Client: My target is the bacterial tRNA-Thr(GGU) m(6)t(6)A37 methyltransferase TsaA: MDTELKIIGFIKSDFKERKETPKQGNEGGIEAVIQIKEEFSDAMGGLKPGMEIVLLTWLHKADRNCLKVHPRGNTSNPKRGVFSTRSPDRPNPIGIHPVTVSSINGLEIKVHPLEAIDGTPLLDIKNS

My starting binder is an antibody Fv: VH: DVQLQESGPSLVKPSQTLSLTCSVTGDSISSDERSWIRKFPGNRLEYMGYVYYARDIFYNPSLKSRISITRDTSKNQYYLDLNSVTTEDTATYYCANQVNDYWGQGTLVTVSA VL: DIVLTQSPATLSVTPGNSVSLSCRASQSVVDYLHWYQQKSHESPRLLIKYADELNSGIPSRFSGSGSGTDFTLSINSVETEDFGMYFCQQVFKYPLTFGGGTKLEIK

Predicted structure:
Amino acid sequence: MDTELKIIGFIKSDFKERKETPKQGNEGGIEAVIQIKEEFSDAMGGLKPGMEIVLLTWLHKADRNCLKVHPRGNTSNPKRGVFSTRSPDRPNPIGIHPVTVSSINGLEIKVHPLEAIDGTPLLDIKNS
Amino acid sequence: DVQLQESGPSLVKPSQTLSLTCSVTGDSISSDERSWIRKFPGNRLEYMGYVYYARDIFYNPSLKSRISITRDTSKNQYYLDLNSVTTEDTATYYCANQVNDYWGQGTLVTVSA
Amino acid sequence: DIVLTQSPATLSVTPGNSVSLSCRASQSVVDYLHWYQQKSHESPRLLIKYADELNSGIPSRFSGSGSGTDFTLSINSVETEDFGMYFCQQVFKYPLTFGGGTKLEIK
């Protein structure tokens, strides 16, 4: 039984920490770059500018031992089980990001909108 | 319905700046990367660079110190400036979109004393 | 820069016969390769995009194949309007680059 995930790439962005808020007034949405590892370059075939795709990321800064959270981080509310929430703090912190491909330059794919921490591992890319 | 049309001088003297305009109709210039490509005598094609919205610009390193590509969204036009030209810059200049499925008709620019 | 080498430089063919044109890249471009036709005094015309996708309005006698470093443009039953220059272009990595061209001429 092989359940090992392969990291296929990484997110490059201006966001260095969780909870950063994008600035108002920057039109065109938040862009980020996906850096694909060279060993997976053949899997890029078929990706084109303008395509709508879904990124699956590993939210690597999450607390994987967390099973309950305060909703929206509000400590005045009772904790709930993480599976009833959208918290990244959960046993398998997989992020799901619908994006559009802006451009491709070698192993770098620009996408928007994507607000993910710089260095976030990329697990997979699926068509929409 | 997308059309691109180059305009500018057909003759430029060495050491001057070559300035060309691409007028785009049937599409907004902001919807795509806007490129310049040139074809030398002898059928060699060279990708010069592109401009896109905001700070997304690329210049071929072979031209980096001499090239500027800019745009004016209110006129739906984008521009090529190539400084300090020599006779080796004699070519047909084309404007084109990303992936180059739309090309202008091309304009021959001769650099001669 | 990724160098594209086209061969042969000139290809002479009798109309009605089929031909294949080669484009070889100095490193993998995956499937990010386009083929153009350019006749005298005309702009390049996109024939094949992304290695094997026929562009809208292009006759089905044109087809593309290959991936990675080796690509082929095939023309089944060449017609007299097909004579001219053919260029490949990689659209994988900037600066985008073109091959040196293959001249298709009547035998």
């Amino acid at each position: 039984m092989d359940t090992e995930l392969k990291i296929i790439g990484f997110i490059k962005s201006d966001f260095k920490e969780r909870k950063e808020t994008p600035k108002q007034g920057n039109e065109g949405g938040i862009e980020a770059v996906i850096q694909i590892k060279e060993e997976f370059s053949d899997a890029m075939g078929g990706l084109k500018p303008g395509m709508e795709i879904v990124l699956l990321t590993w939210l690597h800064k999450a607390d994987r031992n967390c099973l309950k959270v305060h909703p929206r981080g509000n400590t005045s509310n009772p904790k709930r089980g993480v599976f009833s929430t959208r918290s990244p703090d959960r046993p398998n912190p997989i992020g799901i990001h619908p994006v559009t491909v802006s451009s491709i330059n070698g192993l770098e794919i620009k996408v928007h909108p994507l607000e993910a921490i710089d260095g976030t591992p990329l697990l997979d890319i699926k068509n929409s | 319905d997308v059309q691109l049309q180059e305009s500018g001088p057909s003759l430029v003297k060495p050491s001057q700046t070559l300035s060309l305009t691409c007028s785009v109709t049937g599409d907004s210039i902001s919807s795509d990367e806007r490129s310049w490509i040139r074809k030398f005598p002898g059928n060699r094609l060279e990708y010069m660079g592109y401009v896109y919205y905001a700070r997304d610009i690329f210049y071929n390193p072979s031209l980096k110190s001499r090239i500027s590509i800019t745009r004016d969204t209110s006129k739906n036009q984008y521009y090529l400036d190539l400084n300090s030209v020599t006779t080796e810059d004699t070519a047909t200049y084309y404007c084109a979109n990303q992936v180059n499925d739309y090309w202008g008709q091309g304009t021959l620019v001769t650099v001669s004393a | 820069d990724i160098v594209l080498t086209q061969s042969p430089a000139t290809l002479s063919v009798t109309p009605g016969n089929s031909v294949s044109l080669s484009c070889r890249a100095s490193q993998s471009v995956v499937d990010y390769l386009h083929w153009y036709q350019q006749k005298s005094h005309e702009s390049p015309r996109l024939l094949i995009k992304y290695a094997d996708e026929l562009n809208s309005g292009i006759p089905s006698r044109f087809s593309g194949s290959g991936s990675g470093t080796d690509f082929t443009l095939s023309i089944n039953s060449v017609e007299t309007e097909d004579f001219g220059m053919y260029f490949c272009q990689q659209v994988f990595k900037y600066p985008l680059t073109f091959g040196g061209g293959t001249k298709l001429e009547i035998k």

Where does it sit?

Consultant: Mainly against target residues S41 to P49 and S102 to K110, numbering each chain sequentially. VL V30, D31 and Y32 lie along the first stretch, with VL Y50 and E53 at target K48. VL F92, K93 and Y94 meet target N105 and G106. VH Q98 rests on target P49, and VH D56 pairs with target K110. Plausible as they may be, all structures and binding effects here are computed, not measured.

Client: What happens with VL Y32F and F92H, in CDR-L1 and CDR-L3?

Consultant: The variant underperforms badly in silico, with no reliable pose. In the parent, our best design so far, VL Y32 hydrogen-bonds to the backbone of target M44 and L47 while nestling against L47 and I104. VL F92 covers target M44 and G106. Phenylalanine lacks tyrosine's hydroxyl and histidine is more polar than phenylalanine, so either edit could be responsible.

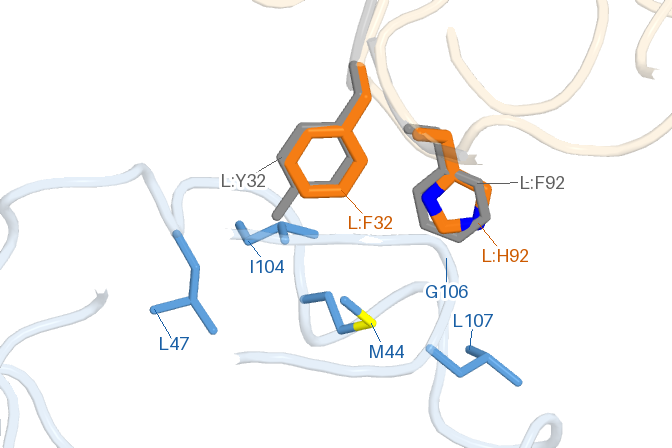
VL Y32F and F92H are overlaid on the parent's pose near target M44, L47, I104 and G106, with old side chains gray, new ones orange and target residues blue. Here and below, any dashes link polar atoms that lie close in one sampled model; the text goes by what most predictions agree on, which may be fewer bonds.

Client: And VL V30D with Y32L, both in CDR-L1?

Consultant: Predicted binding is greatly reduced, and the model finds no convincing placement. Leucine cannot reproduce the tyrosine's hydrogen bonds. VL V30 lies against target S41 and D42, so aspartate there may also bring like charges together.

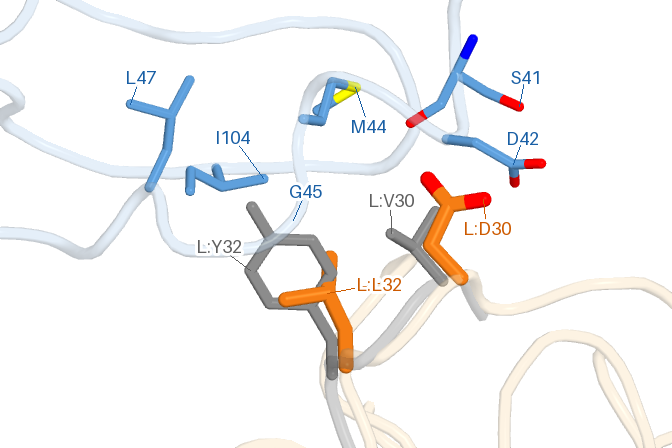
VL V30D and Y32L are overlaid on the parent's pose beside target S41, D42, M44 and L47.

Client: What about VH D56N in CDR-H2 with VL Y50S in CDR-L2?

Consultant: Predicted binding is essentially unchanged. The neutral asparagine gives up the salt bridge to target K110 and only grazes S102 and S103. The small serine loses the ring's contact with target K48. Neither interaction seems essential here, and the parent stays.

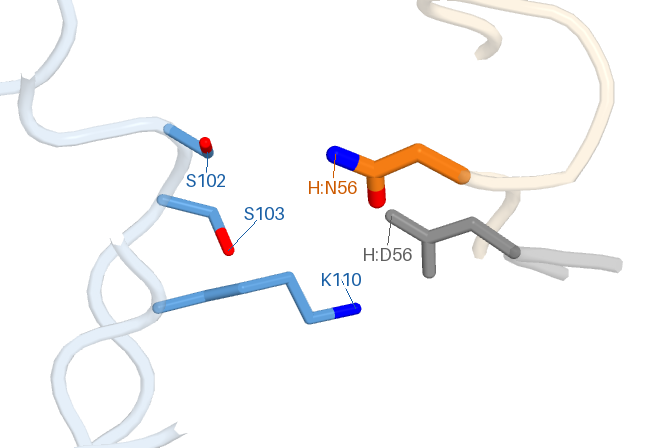
VH D56N is shown with target S102, S103 and K110.

Client: How do VL D31L and E53D fare?

Consultant: They perform about as well as the parent in silico and are not kept. Leucine still touches target G45 but loses the hydrogen bond to the G46 backbone. In CDR-L2, the shorter aspartate preserves the salt bridge to target K48, so either acid can reach.

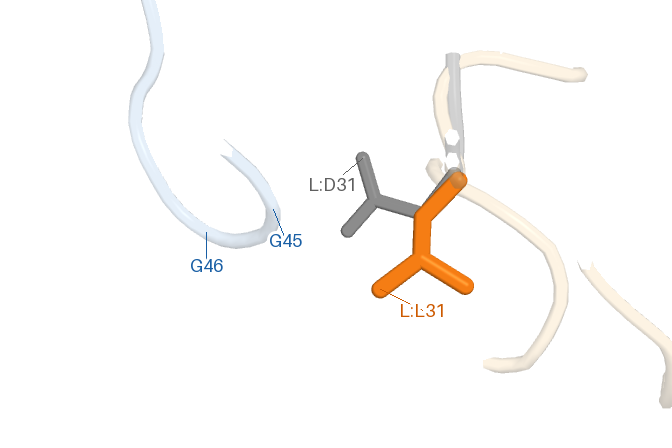
VL D31L is shown with target G45 and G46.

Client: Suppose we combine VH Q98E, in CDR-H3, with VL S28N and D31A.

Consultant: Predicted binding is much the same, so the parent stands. VL N28 hydrogen-bonds to target S41 and D42, where serine only brushed D42. However, VL A31 loses hold of target G45 and G46, and VH E98 has only faint contact with target P49. Gains and losses may cancel, or all may be minor.

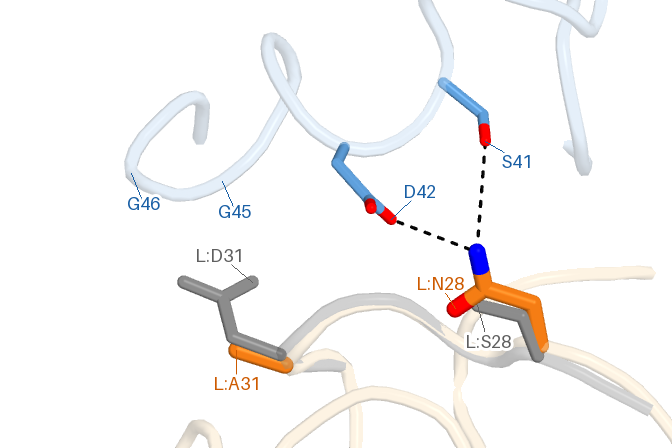
VL S28N and D31A are shown with target S41, D42, G45 and G46.

Client: What do VL V30I and K93Q do?

Consultant: They give a better predicted binder, which becomes the parent. Valine touched target S41 and D42, whereas the larger isoleucine touches S41 and M44, plausibly a better hydrophobic match. Glutamine rests against target G106 as lysine did, without the charge. The new methionine contact is suggestive, but neither edit is tested alone.

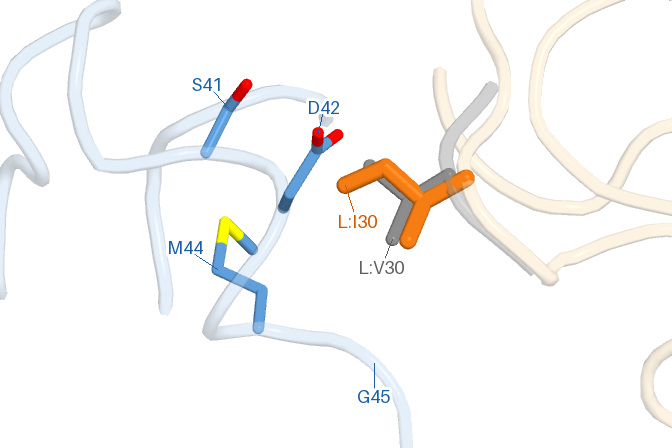
VL V30I is shown with target S41, D42, M44 and G45.

Client: How about VH Y50I, in CDR-H2, with VL S28A?

Consultant: Predicted binding holds level, although the pose moves. The tyrosine only skimmed target K110, and isoleucine has no lasting contact. VL position 28 stays clear of the target with either side chain. Both look peripheral, and neither edit is kept.

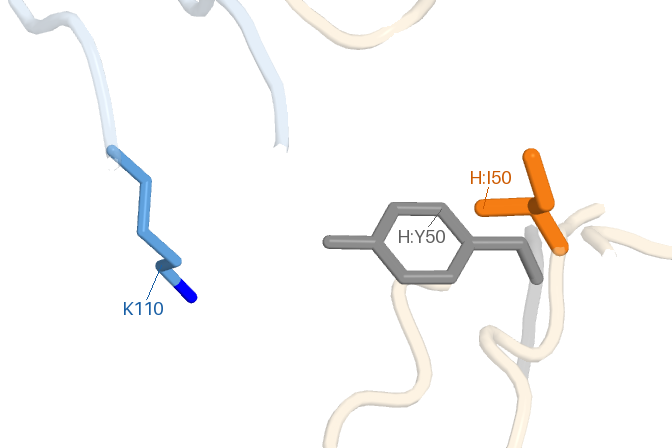
VH Y50I is shown with target K110.

Client: And VH D32T in CDR-H1 with VL L96F in CDR-L3?

Consultant: This variant outperforms the parent in silico, and both edits carry forward. VH position 32 has no stable target contact before or after. VL F96 just reaches target I104, which leucine did not, and the unedited VH V99 now settles against target P49. The larger ring may adjust the neighbouring loops, but such modest contacts explain the gain only partly.

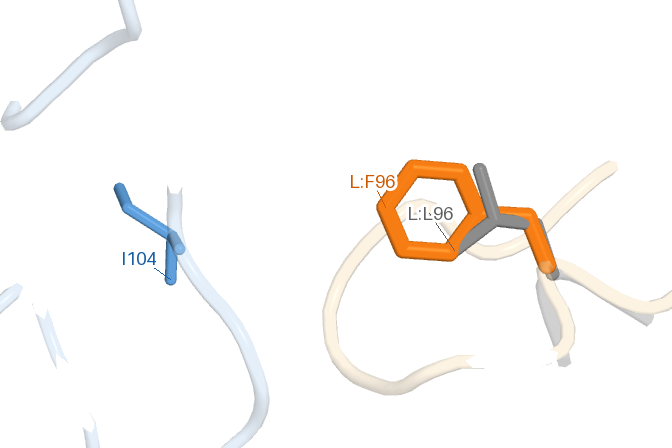
VL L96F is shown with target I104.

Client: What about VH Y53S, in CDR-H2, with VL I30Y?

Consultant: That is a poorer predicted binder, so the parent remains. VL Y30 hydrogen-bonds to target S41, including its backbone, and lies against S41, D42 and M44. Meanwhile, VH S53 loses the tyrosine's contacts with target E27 and E31. Either that loss or the bulk at VL position 30 could be costly. Extra hydrogen bonds do not guarantee a gain.

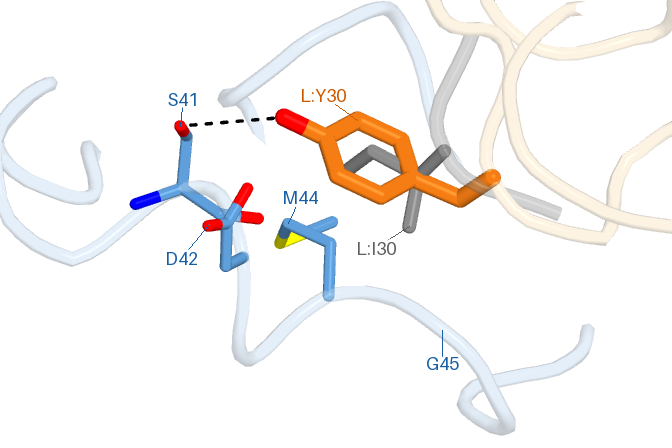
VL I30Y is shown with target S41, D42, M44 and G45.

Client: What if we make VH D56R and VL Y50D?

Consultant: Predicted binding is reduced, and both are dropped. VH D56 pairs with target K110 while sitting near the like-charged E31. Arginine reverses this, pairing with E31 but facing K110, so either charge meets an unfavourable neighbour. VL D50 swaps ring contact with target K48 for a salt bridge. Exposed ion pairs often yield little because both partners must shed water, which may apply here.

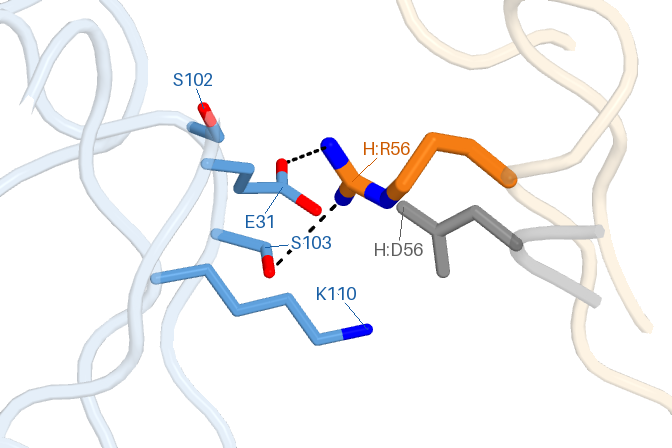
VH D56R is shown with target E31, S102, S103 and K110.

Client: How does VH V99T do alongside VL Y94F and F96R?

Consultant: It underperforms in silico and is set aside. VL F94 retains the tyrosine's backbone hydrogen bond and close contact with target N105. But the more polar VH T99 leaves target P49, and the charged VL R96 loses the light touch on target I104. Those nonpolar contacts are the likelier cost, though the edits cannot be separated.

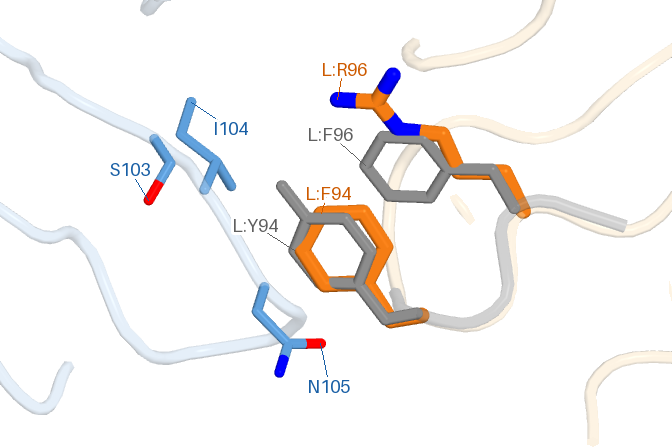
VL Y94F and F96R are shown with target S103, I104 and N105.

Client: And VH S30T, in CDR-H1, with VL Y50P?

Consultant: The result is a poorer predicted binder, leaving the parent in place. Threonine loses serine's faint contact with target E27, and proline loses tyrosine's contact with target K48. Since the variant with serine at VL position 50 held level without that contact, proline's constraint on the loop backbone may matter more.

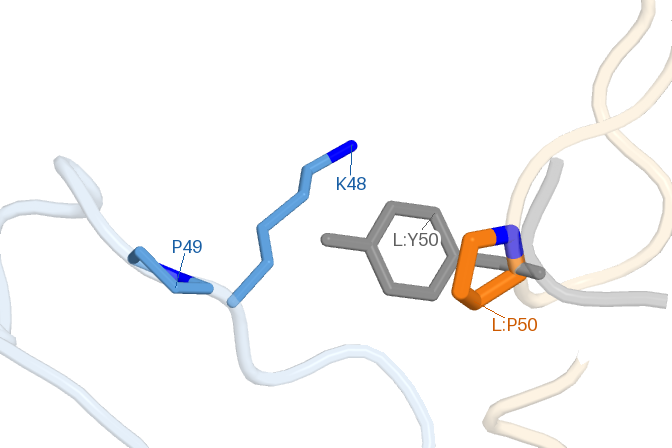
VL Y50P is shown with target K48 and P49.

Client: What comes of VH E33Q, Y53T and N100Q, one in each VH CDR?

Consultant: Predicted binding is improved, making this the parent. VH Q33 newly grazes target S103. VH T53 only brushes target E27, where tyrosine leaned on E27 and E31, so that ring is dispensable here. VH position 100 remains out of contact. The unedited VH Q98 now meets target P49 and hydrogen-bonds to the S102 backbone, while VH V99 leaves P49. This rearrangement may explain the gain, but no single edit can take credit.

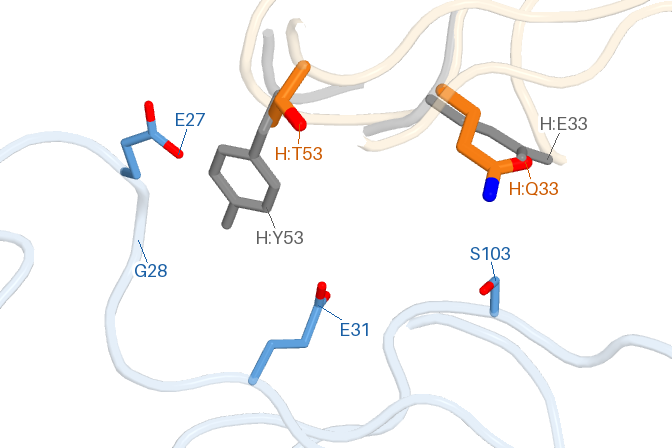
VH E33Q and Y53T are shown with target E27, G28, E31 and S103.

Client: What about VH Y50G with VL S28P and I30V?

Consultant: The variant underperforms the parent in silico and is not adopted. VL V30 loses target M44 and merely skims S41, D42 and G45. VH G50 loses a marginal contact with target K110, and VL position 28 still makes none. VH Y52 gains contact with target S102 and VL F92 with target M44, but VH Q98 lets go of both P49 and S102. Glycine and proline may also disturb the loops.

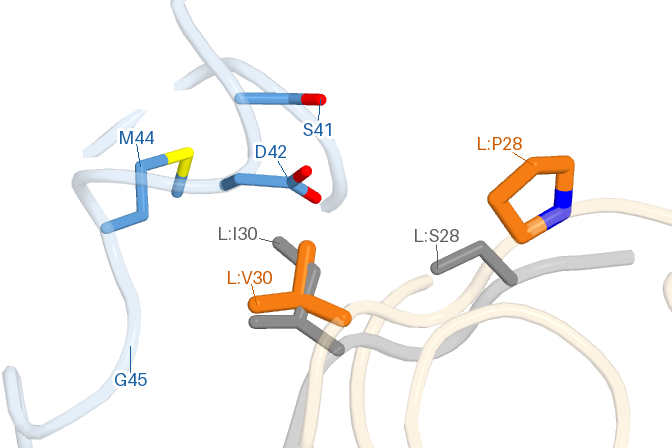
VL S28P and I30V are shown with target S41, D42, M44 and G45.

Client: And VL I30V with Y32D?

Consultant: Predicted binding is sharply reduced, with no trustworthy pose, so the parent stays. Valine is compatible with docking in the starting design, which points to Y32D. A short, charged aspartate is unlikely to reach the backbone of target M44 and L47, and it is a poor neighbour for the hydrophobic L47 and I104.

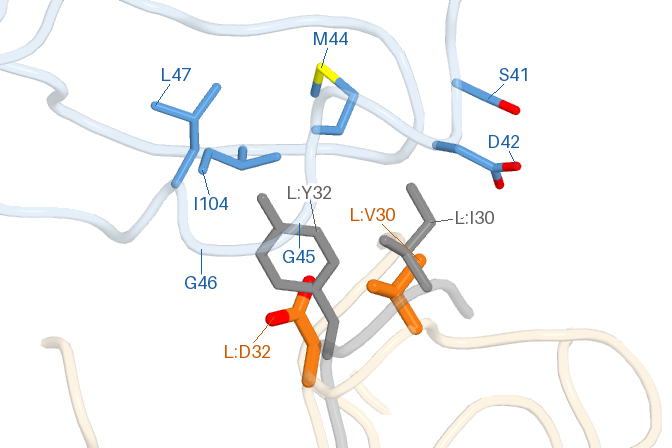
VL I30V and Y32D are overlaid on the parent's pose near target S41, M44, L47 and I104.

Client: How do VL Y50T, Q93R and F96I fare together?

Consultant: They make a far poorer predicted binder and are discarded. VL T50 loses target K48, and VL I96 no longer reaches target I104. VL R93 rests against target G106, where glutamine now only grazes N105 and G106. Losing both rings may add up, but the contacts do not fully account for so large a drop.

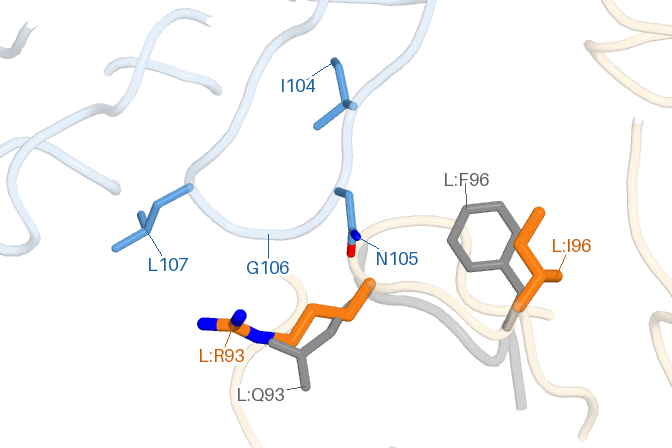
VL Q93R and F96I are shown with target I104, N105, G106 and L107.

Client: Which design comes out best overall?

Consultant: The one carrying VH D32T, E33Q, Y53T and N100Q with VL V30I, K93Q and L96F. It far outperforms the start in silico and has a confidently predicted interface.

Its sequence is: VH: DVQLQESGPSLVKPSQTLSLTCSVTGDSISSTQRSWIRKFPGNRLEYMGYVYTARDIFYNPSLKSRISITRDTSKNQYYLDLNSVTTEDTATYYCANQVQDYWGQGTLVTVSA VL: DIVLTQSPATLSVTPGNSVSLSCRASQSVIDYLHWYQQKSHESPRLLIKYADELNSGIPSRFSGSGSGTDFTLSINSVETEDFGMYFCQQVFQYPFTFGGGTKLEIK

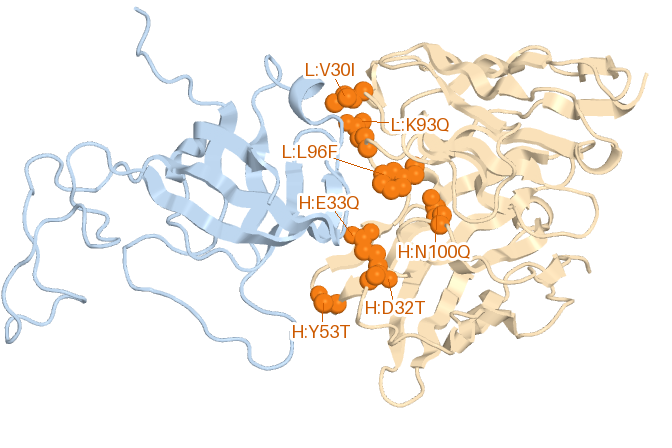
The whole final complex is shown with the target pale blue, the binder pale orange and side chains differing from the start as orange spheres.

Client: So what does this target want from a binder?

Consultant: The predictions favor, above all, tyrosine at VL position 32, joining hydrogen bonds to the backbone of target M44 and L47 with ring contact on L47 and I104. Every variant replacing it loses its pose, though each carries a second edit.

Around it, they favor a medium-sized hydrophobe such as VL I30 against target S41 and M44, and VL F96 near target I104. VL F92 and Y94 hold target G106 and N105 through backbone hydrogen bonds and close contact. Neutral glutamines suit VL position 93 and VH position 98, the latter bridging target P49 and S102.

The edges are more forgiving. VL Y50 and an acid at VL position 53 attend target K48, while VL D31 and VH D56 make polar contacts that appear expendable. The predictions argue against replacing VL Y32 and, more tentatively, against proline at VL position 50, removing the ring at VL position 96, or adding a salt bridge that brings a like-charged neighbour with it.